The starting design is a 123-residue nanobody set against an SCP2 domain-containing protein from Candidatus Hakubella thermalkaliphila, its three binding loops (CDRs) resting on the target's helices. Nothing here was tested at the bench: structures and changes in binding all come from a model.

Target sequence: MTYAYGTAEWEKAYLEMVEKRLATVARPYILGSPEWVATYEKMIQESQEYKEAAKGWEGTVVIHIMANPALGLPEDSYLLLDLWHGECRSVRLVPREVGVKADYILSGELERWEAVTSGALNVTKAMMQGKIKLKGSLAKIVRYVKASTLLTEIATHIETRHLSQLSDEEREQYRKELNELKAEFGF

Starting nanobody: QVQLVETGGGLVQAGGSLRLSCAASGSTFSFNTMGWFRQAPGKEREFVATIGSILESTYYADSVKGRFTISRDNGKNMVYLQMHSLKPEDTAIYYCAASLRYARDREELYDYWGQGTQVTVSS

Predicted complex (target, then binder):
Amino acid sequence: MTYAYGTAEWEKAYLEMVEKRLATVARPYILGSPEWVATYEKMIQESQEYKEAAKGWEGTVVIHIMANPALGLPEDSYLLLDLWHGECRSVRLVPREVGVKADYILSGELERWEAVTSGALNVTKAMMQGKIKLKGSLAKIVRYVKASTLLTEIATHIETRHLSQLSDEEREQYRKELNELKAEFGF
Amino acid sequence: QVQLVETGGGLVQAGGSLRLSCAASGSTFSFNTMGWFRQAPGKEREFVATIGSILESTYYADSVKGRFTISRDNGKNMVYLQMHSLKPEDTAIYYCAASLRYARDREELYDYWGQGTQVTVSS
Repeated sequence: MTYAYGTAEWEKAYLEMVEKRLATVARPYILGSPEWVATYEKMIQESQEYKEAAKGWEGTVVIHIMANPALGLPEDSYLLLDLWHGECRSVRLVPREVGVKADYILSGELERWEAVTSGALNVTKAMMQGKIKLKGSLAKIVRYVKASTLLTEIATHIETRHLSQLSDEEREQYRKELNELKAEFGF
Repeated sequence: QVQLVETGGGLVQAGGSLRLSCAASGSTFSFNTMGWFRQAPGKEREFVATIGSILESTYYADSVKGRFTISRDNGKNMVYLQMHSLKPEDTAIYYCAASLRYARDREELYDYWGQGTQVTVSS
């Protein structure tokens, strides 16, 4: 990979990549794409309601989307939410070795996350039903259920296109883009 | 290279109004945050106002709240600062700034700066 995570060079290149994609990619955005993740980041950062609800929260949260090669996601994807005391410092796509070290990891199949972002699946209920697996303290997540609900609601407001909705041609083009991003950034 | 150019400064009497404009050479939507700072003679540069790119949420310094309004027009790649009820204490060079990160009032996170435009408020 061209850039090593945790360096200033990786961060600068990542931010420039996001800038370029936001300027050129049309809505709706594919769930979990860099432009989708950047939009999610911006909406969390601009949410005063989230800031208030999460004022005591400490810990990073990863959304772990399990690979689904048939739908165009050839490898697991890790979305790292850097959350602290009501602030969202960043939301980034990160390499597996970074994502697995988060304080809280919510793991699920692609279709589960599509259901969450469409409003059909509640994350807290999904964790209790075993549809989404949690690594980390469930008790702390329940204590901050209002913040967790706001993060889910924000995700449902993003103009989103799901991988299950793509044509075969669109999936192949997107797979190619994901491979290029992995070569540059490791994710 | 992104360039930011401020216009609209000038001399105005106390109680008057001015509208500052900031033209960006690239897409303003691509920045996370854009804002205005000001520097009066003999003072450190200080935060004035900031606006986000997606919800256009705003945040203001206490000294200008209720008198100044920041807005953006992504179609024209412009950011504006509408100033009302101006006071002599508002006299300063006003700078437009932009960040790829969520910067709000944290000056050190702004990567791109204009050259500034002078605002002078007479008694």

Residues are numbered sequentially along each chain, without an antibody numbering scheme. CDR1 touches the target's Glu19, Lys42 and Gln45. CDR2 lies against the target's Lys42 and Met43 and hydrogen-bonds to its Glu46, largely through the loop's backbone. CDR3 reaches the target's Leu15, Glu19 and Gln45. Each mutant is made from, and compared with, the best design so far, called the reference.

## Mutant 1: Arg101Lys

What does Arg101Lys, which swaps one positive side chain for another in CDR3, do to binding?

Prediction: Affinity falls. Arg101 rests against the target's Leu15, while the lysine mutant has no reliable pose. Charge is conserved, so arginine's shape or reach may be what matters. The starting design remains the reference.

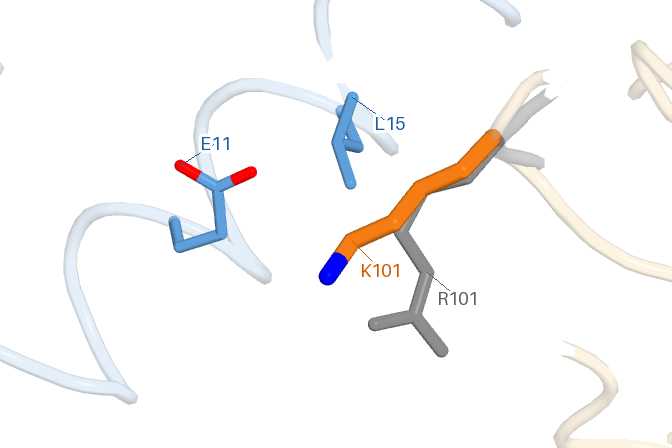
Arg101Lys near the target's Glu11 and Leu15, with the old side chain gray, the new one orange and target residues blue. Here and below, any dashes link polar atoms that lie close in one sampled model; the text goes by what most predictions agree on, which may be fewer bonds.

## Mutant 2: Ser99Gly

How does the nanobody respond to Ser99Gly, also in CDR3?

Prediction: Affinity drops, and the edit is discarded. Ser99 has no consistent contact with the target, yet the mutant cannot be placed with confidence. The contacts do not explain this.

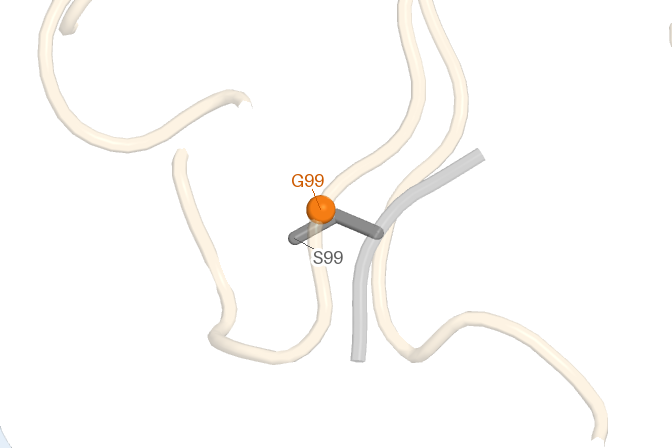
Ser99Gly, with no target residue close enough to be drawn.

## Mutant 3: Ser57Gly

What happens when Ser57Gly removes a side chain from CDR2?

Prediction: Affinity falls, so serine stays. Ser57 lies against the target's Glu46 and hydrogen-bonds to it through the backbone; with glycine the pose is uncertain. Glycine offers less surface and more flexibility, which may loosen this grip.

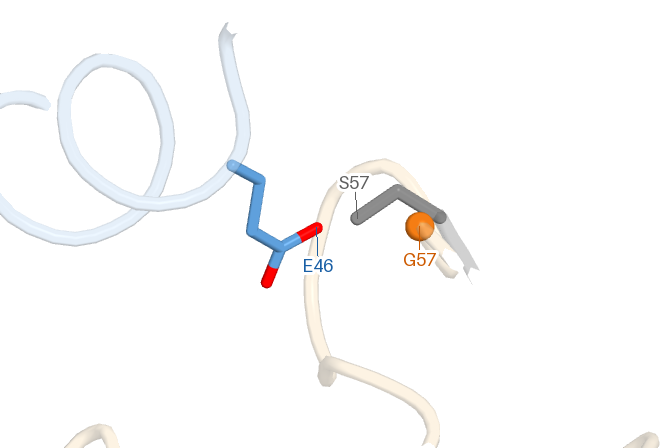
Ser57Gly beside the target's Glu46.

## Mutant 4: Glu56Gly and Ser57Thr

How do Glu56Gly and Ser57Thr fare together in CDR2?

Prediction: Affinity rises, and this mutant becomes the reference. Gly56 keeps the backbone hydrogen bond that Glu56 made to the target's Glu46. Thr57 keeps serine's contacts and adds hydrogen bonds to that glutamate's side chain and backbone. Elsewhere, the binder's Ser30 gains a hydrogen bond to the target's Glu19, and its Tyr102 meets Glu46.

Removing a negative charge near a glutamate could help, as could threonine's extra bonds, but the credit cannot be divided.

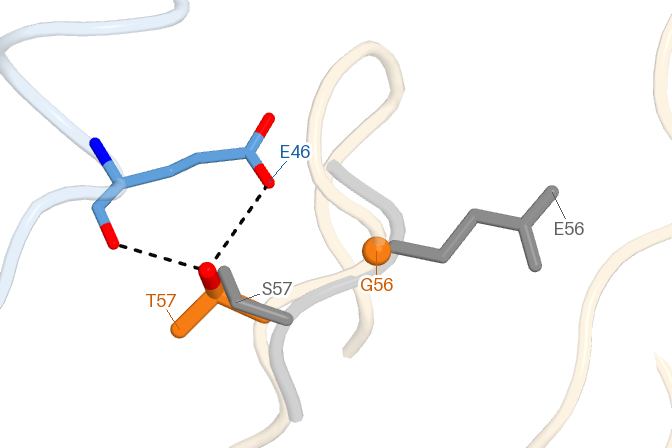
Glu56Gly and Ser57Thr beside the target's Glu46.

## Mutant 5: Ile54Phe

What follows when Ile54Phe puts an aromatic ring in CDR2?

Prediction: Affinity falls sharply, and isoleucine is kept. Ile54 nestles among the target's Thr39, Lys42, Met43 and Glu46, its backbone bonding to the last. The mutant has no dependable pose, suggesting that this spot suits a compact, branched side chain better than a broad ring.

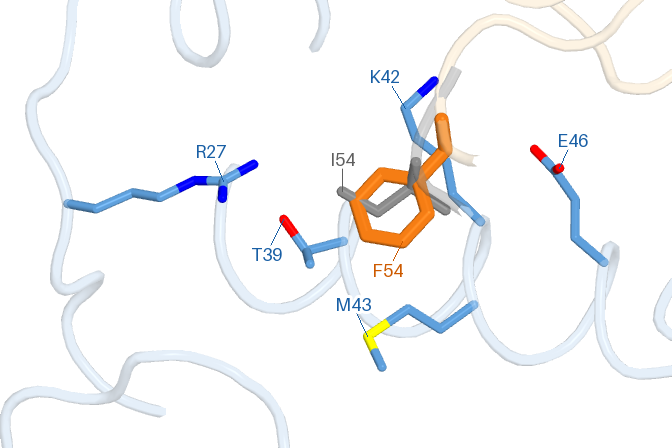
Ile54Phe among the target's Arg27, Thr39, Lys42, Met43 and Glu46.

## Mutant 6: Arg101Lys

What does Arg101Lys do now that CDR2 has changed?

Prediction: There is a large fall in affinity, and the reference stands. Arg101 still touches the target's Leu15, and lysine again leaves the pose unresolved. Arginine's flat guanidinium group may cover leucine in a way lysine cannot.

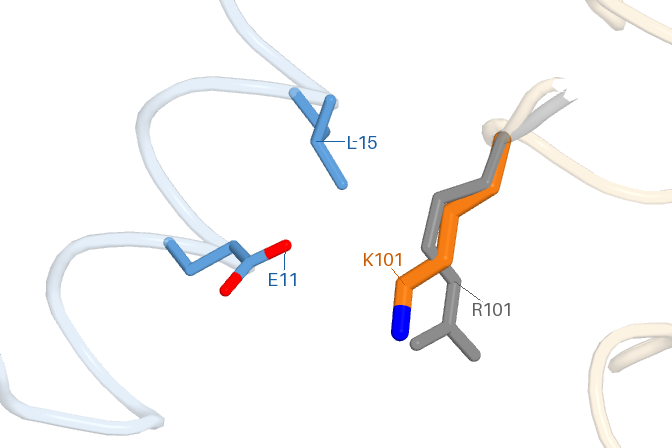
Arg101Lys, laid onto the earlier design's pose, near the target's Glu11 and Leu15.

## Mutant 7: Ser99Gly

How does Ser99Gly behave in this same reference?

Prediction: Affinity falls steeply, so the edit is left behind. Ser99 still lacks a stable target contact, and the mutant's placement is unreliable. An indirect effect on loop shape is possible, but the contacts give no explanation.

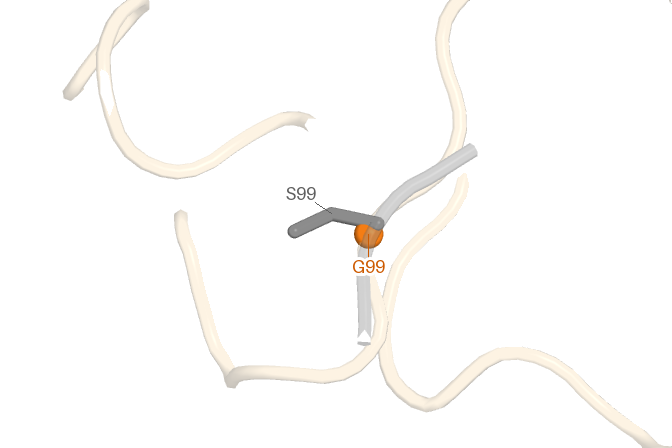
Ser99Gly, with no target residue near enough to show.

## Mutant 8: Phe29Asp

What comes of Phe29Asp, which trades a ring for an acid in CDR1?

Prediction: Affinity is much lower, and phenylalanine stays. Phe29 lies across the target's Glu16, Glu19 and Lys20, whereas the mutant finds no convincing pose. Aspartate gives up that broad surface and probably meets repulsion from the glutamates.

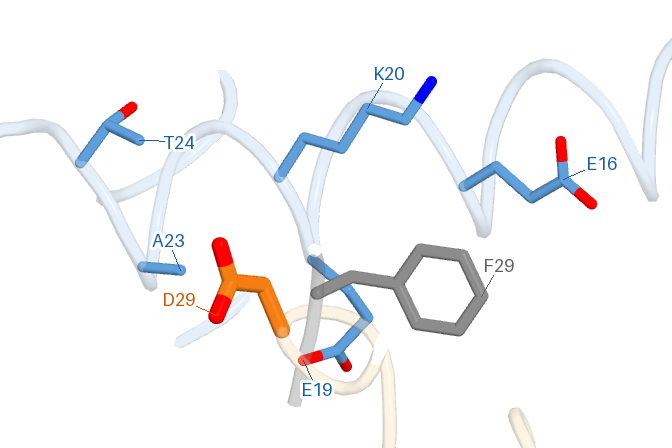
Phe29Asp, laid onto the earlier design's pose, near the target's Glu16, Glu19, Lys20, Ala23 and Thr24.

## Mutant 9: Arg101Gly

What if Arg101Gly removes this CDR3 side chain altogether?

Prediction: Affinity falls a long way, leaving the reference unchanged. Glycine has no side chain to lay against the target's Leu15, and the pose is again uncertain. Together with the lysine mutants, this suggests a need for arginine's particular form.

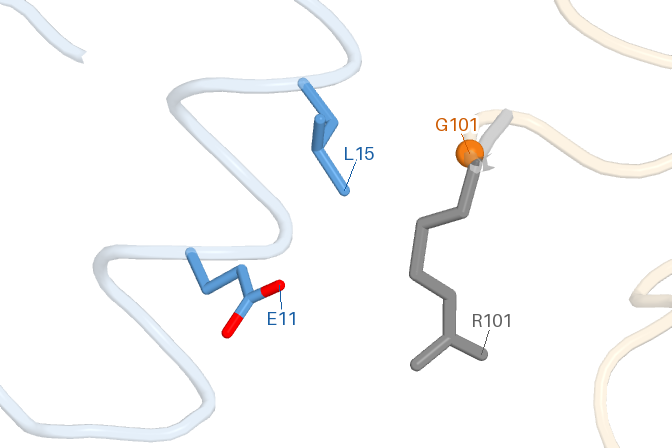
Arg101Gly, laid onto the earlier design's pose, near the target's Glu11 and Leu15.

## Mutant 10: Asn32Tyr

How does the larger side chain of Asn32Tyr affect CDR1?

Prediction: Affinity rises greatly, giving a new reference. Asn32 touched the target's Lys42; Tyr32 instead lies against its Glu19 and hydrogen-bonds to it. Tyrosine suits a glutamate, offering a ring for its carbon stem and a hydroxyl for its carboxylate.

The pose also shifts. The binder's Thr28 gains contact with the target's Leu22 and Ala23, and its Phe31 with Leu22. Meanwhile its Phe29 leaves Glu19 and Lys20, and its Ser30 loses the bond to Glu19. The benefit may owe much to this reseating onto nonpolar residues.

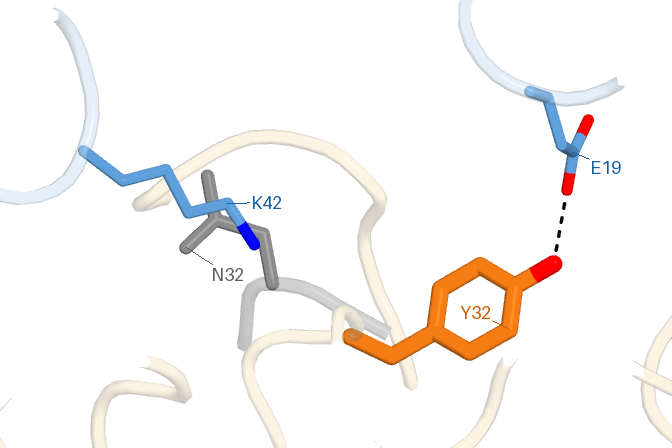
Asn32Tyr, with the old binder laid onto the new pose, near the target's Glu19 and Lys42.

## Mutant 11: Ser27Thr and Arg104His

What is the combined effect of Ser27Thr in CDR1 and Arg104His in CDR3?

Prediction: Affinity holds about level, and neither edit is kept. Thr27, like serine, only grazes the target's Ala23. Arg104 sat near the target's Lys51, a like charge, while His104 has no lasting contact. The binder's Arg101 also loses its proximity to the target's Arg92, and its Tyr102 meets Lys42. Easing these apparent repulsions brings no net gain in this pairing.

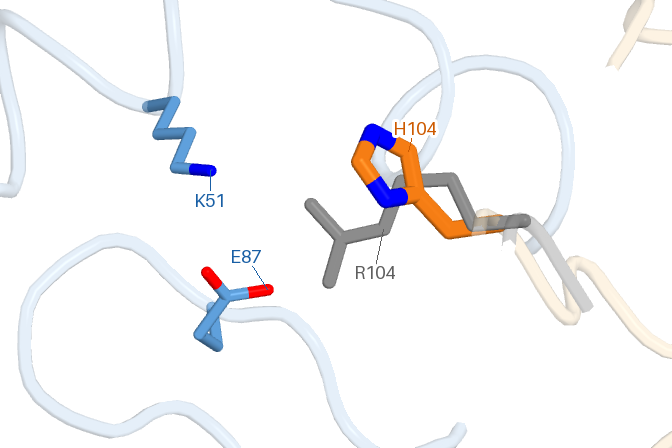
Arg104His near the target's Lys51 and Glu87.

## Mutant 12: Phe31Asn

What does Phe31Asn, a smaller and more polar choice, do in CDR1?

Prediction: Affinity plunges, and the reference stays. Phe31 sits among the target's Leu22, Ala38, Thr39 and Lys42, with a backbone hydrogen bond to that lysine. The mutant has no trustworthy pose, probably because asparagine cannot fill this largely nonpolar space between helices.

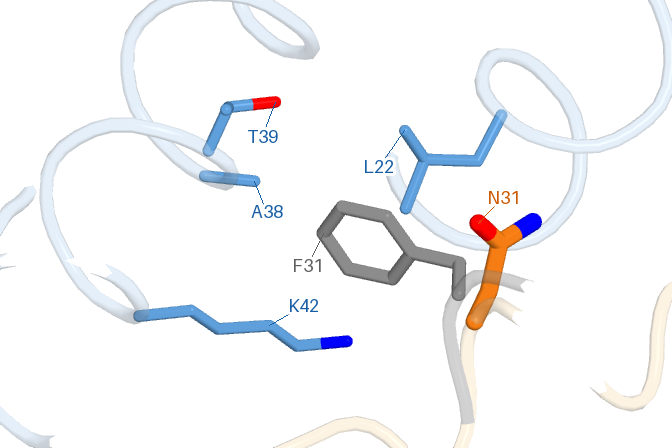
Phe31Asn among the target's Leu22, Ala38, Thr39 and Lys42.

## Mutant 13: Ser99Gly

How does Ser99Gly fare with Tyr32 in place?

Prediction: Affinity is essentially unchanged, and serine is retained. Either residue just brushes the target's Lys42, though the binder's Leu100 loses contact with the target's Val18. An edit that was costly before is now tolerated, perhaps because CDR1 anchors the nanobody more firmly.

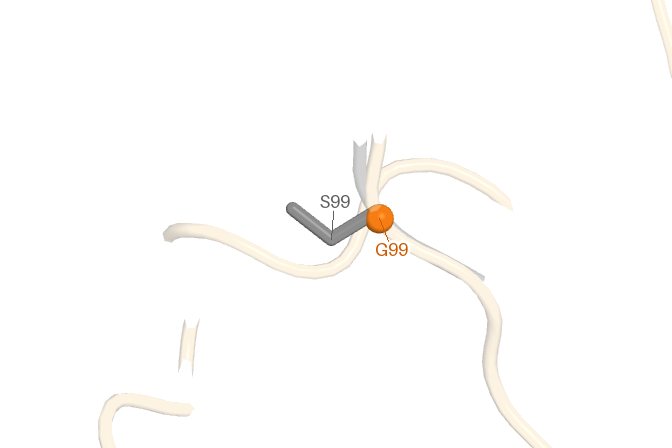
Ser99Gly, with no target residue within drawing range.

## Mutant 14: Thr33Asp

What results when Thr33Asp adds a negative charge to CDR1?

Prediction: Affinity hardly moves, so the edit is not adopted. Thr33 hydrogen-bonds to the target's Lys42. Asp33 forms a salt bridge there but also comes near the target's Glu46, so attraction and repulsion may cancel. Added hydrogen bonds, from the binder's Thr57 backbone to Glu46 and from its Tyr102 to the target's Gln45 backbone, do not tip the balance.

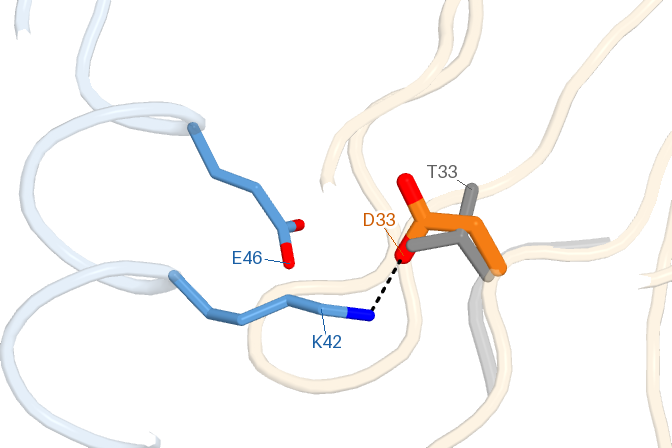
Thr33Asp near the target's Lys42 and Glu46.

## Mutant 15: Ser27Ala

What changes when Ser27Ala takes a hydroxyl out of CDR1?

Prediction: Affinity stays about the same, as does the reference. Ala27 settles against the target's Ala23, which serine only skimmed, but the contact seems too small to matter.

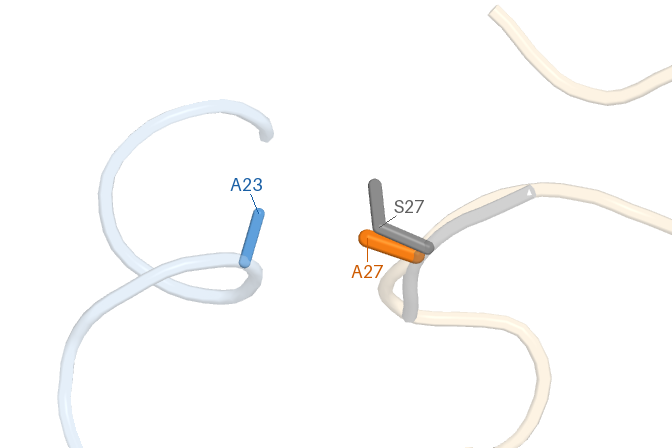
Ser27Ala beside the target's Ala23.

## Mutant 16: Thr57Tyr and Tyr102Arg

What do Thr57Tyr in CDR2 and Tyr102Arg in CDR3 do together?

Prediction: Affinity falls heavily, and both edits are dropped. Thr57 touches the target's Glu46 and bonds to its backbone, while Tyr102 covers the target's Gln45 and Glu46. The mutant cannot be positioned reliably. Crowding at 57 or loss of the ring at 102 could be responsible; neither is isolated.

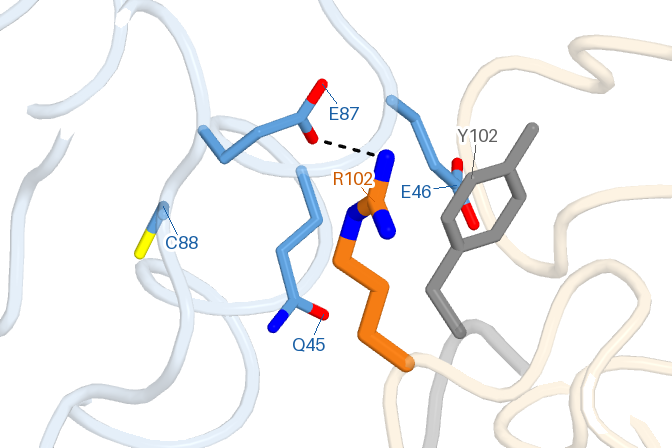
Tyr102Arg near the target's Gln45, Glu46, Glu87 and Cys88.

## Mutant 17: Thr28Ile

How does Thr28Ile, which keeps a branched shape in CDR1, affect binding?

Prediction: Affinity rises, and the mutant becomes the reference. Thr28 touched the target's Leu22 and Ala23; Ile28 keeps these contacts and extends to its Glu19. A larger, wholly nonpolar side chain probably covers this hydrophobic patch better.

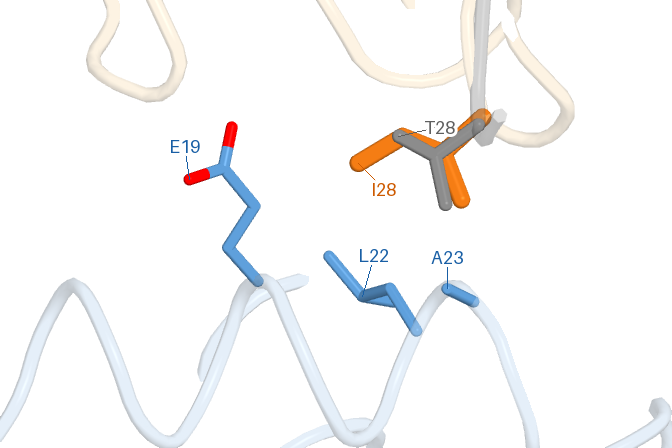
Thr28Ile against the target's Glu19, Leu22 and Ala23.

## What the target wants

The best design carries Thr28Ile, Asn32Tyr, Glu56Gly and Ser57Thr. Its interface is modelled with confidence, and its predicted affinity is far above that of the start.

Final nanobody: QVQLVETGGGLVQAGGSLRLSCAASGSIFSFYTMGWFRQAPGKEREFVATIGSILGTTYYADSVKGRFTISRDNGKNMVYLQMHSLKPEDTAIYYCAASLRYARDREELYDYWGQGTQVTVSS

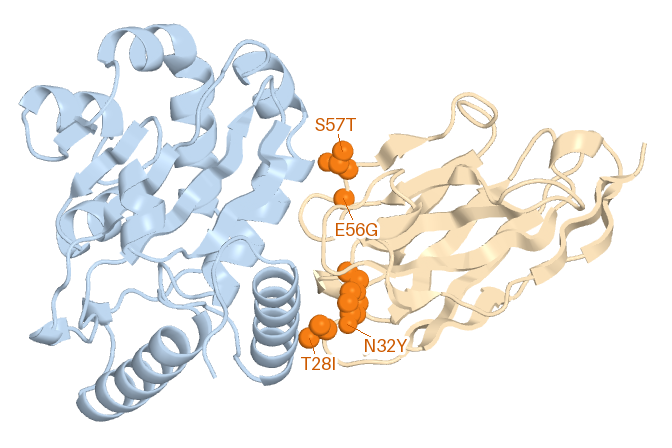
The final complex, with the target pale blue, the binder pale orange and side chains that differ from the start as orange spheres.

The predictions favor hydrophobic side chains on the target's helices: the binder's Ile28 over Leu22 and Ala23, its Phe31 between Leu22 and Lys42, and its compact Ile54 against Lys42 and Met43. The target's acids take hydrogen bonds, Glu19 from the binder's Tyr32 and Tyr112, and Glu46 from the CDR2 backbone, in a loop that does well with Gly56 and Thr57 together. In CDR3, Leu100 and Arg101 cover the target's Leu15, and Tyr102 covers its Gln45 and Glu46.

The predictions argue against small polar replacements for the binder's Phe29 or Phe31, a ring at 54, lysine or glycine at 101, glycine at 57, and Tyr57 combined with Arg102. Glycine at 99 depends on context and never helps, and the charge changes tried at 33 and 104 bring no net gain. Overall, they favor fitted nonpolar surfaces and hydrogen bonds to the target's glutamates.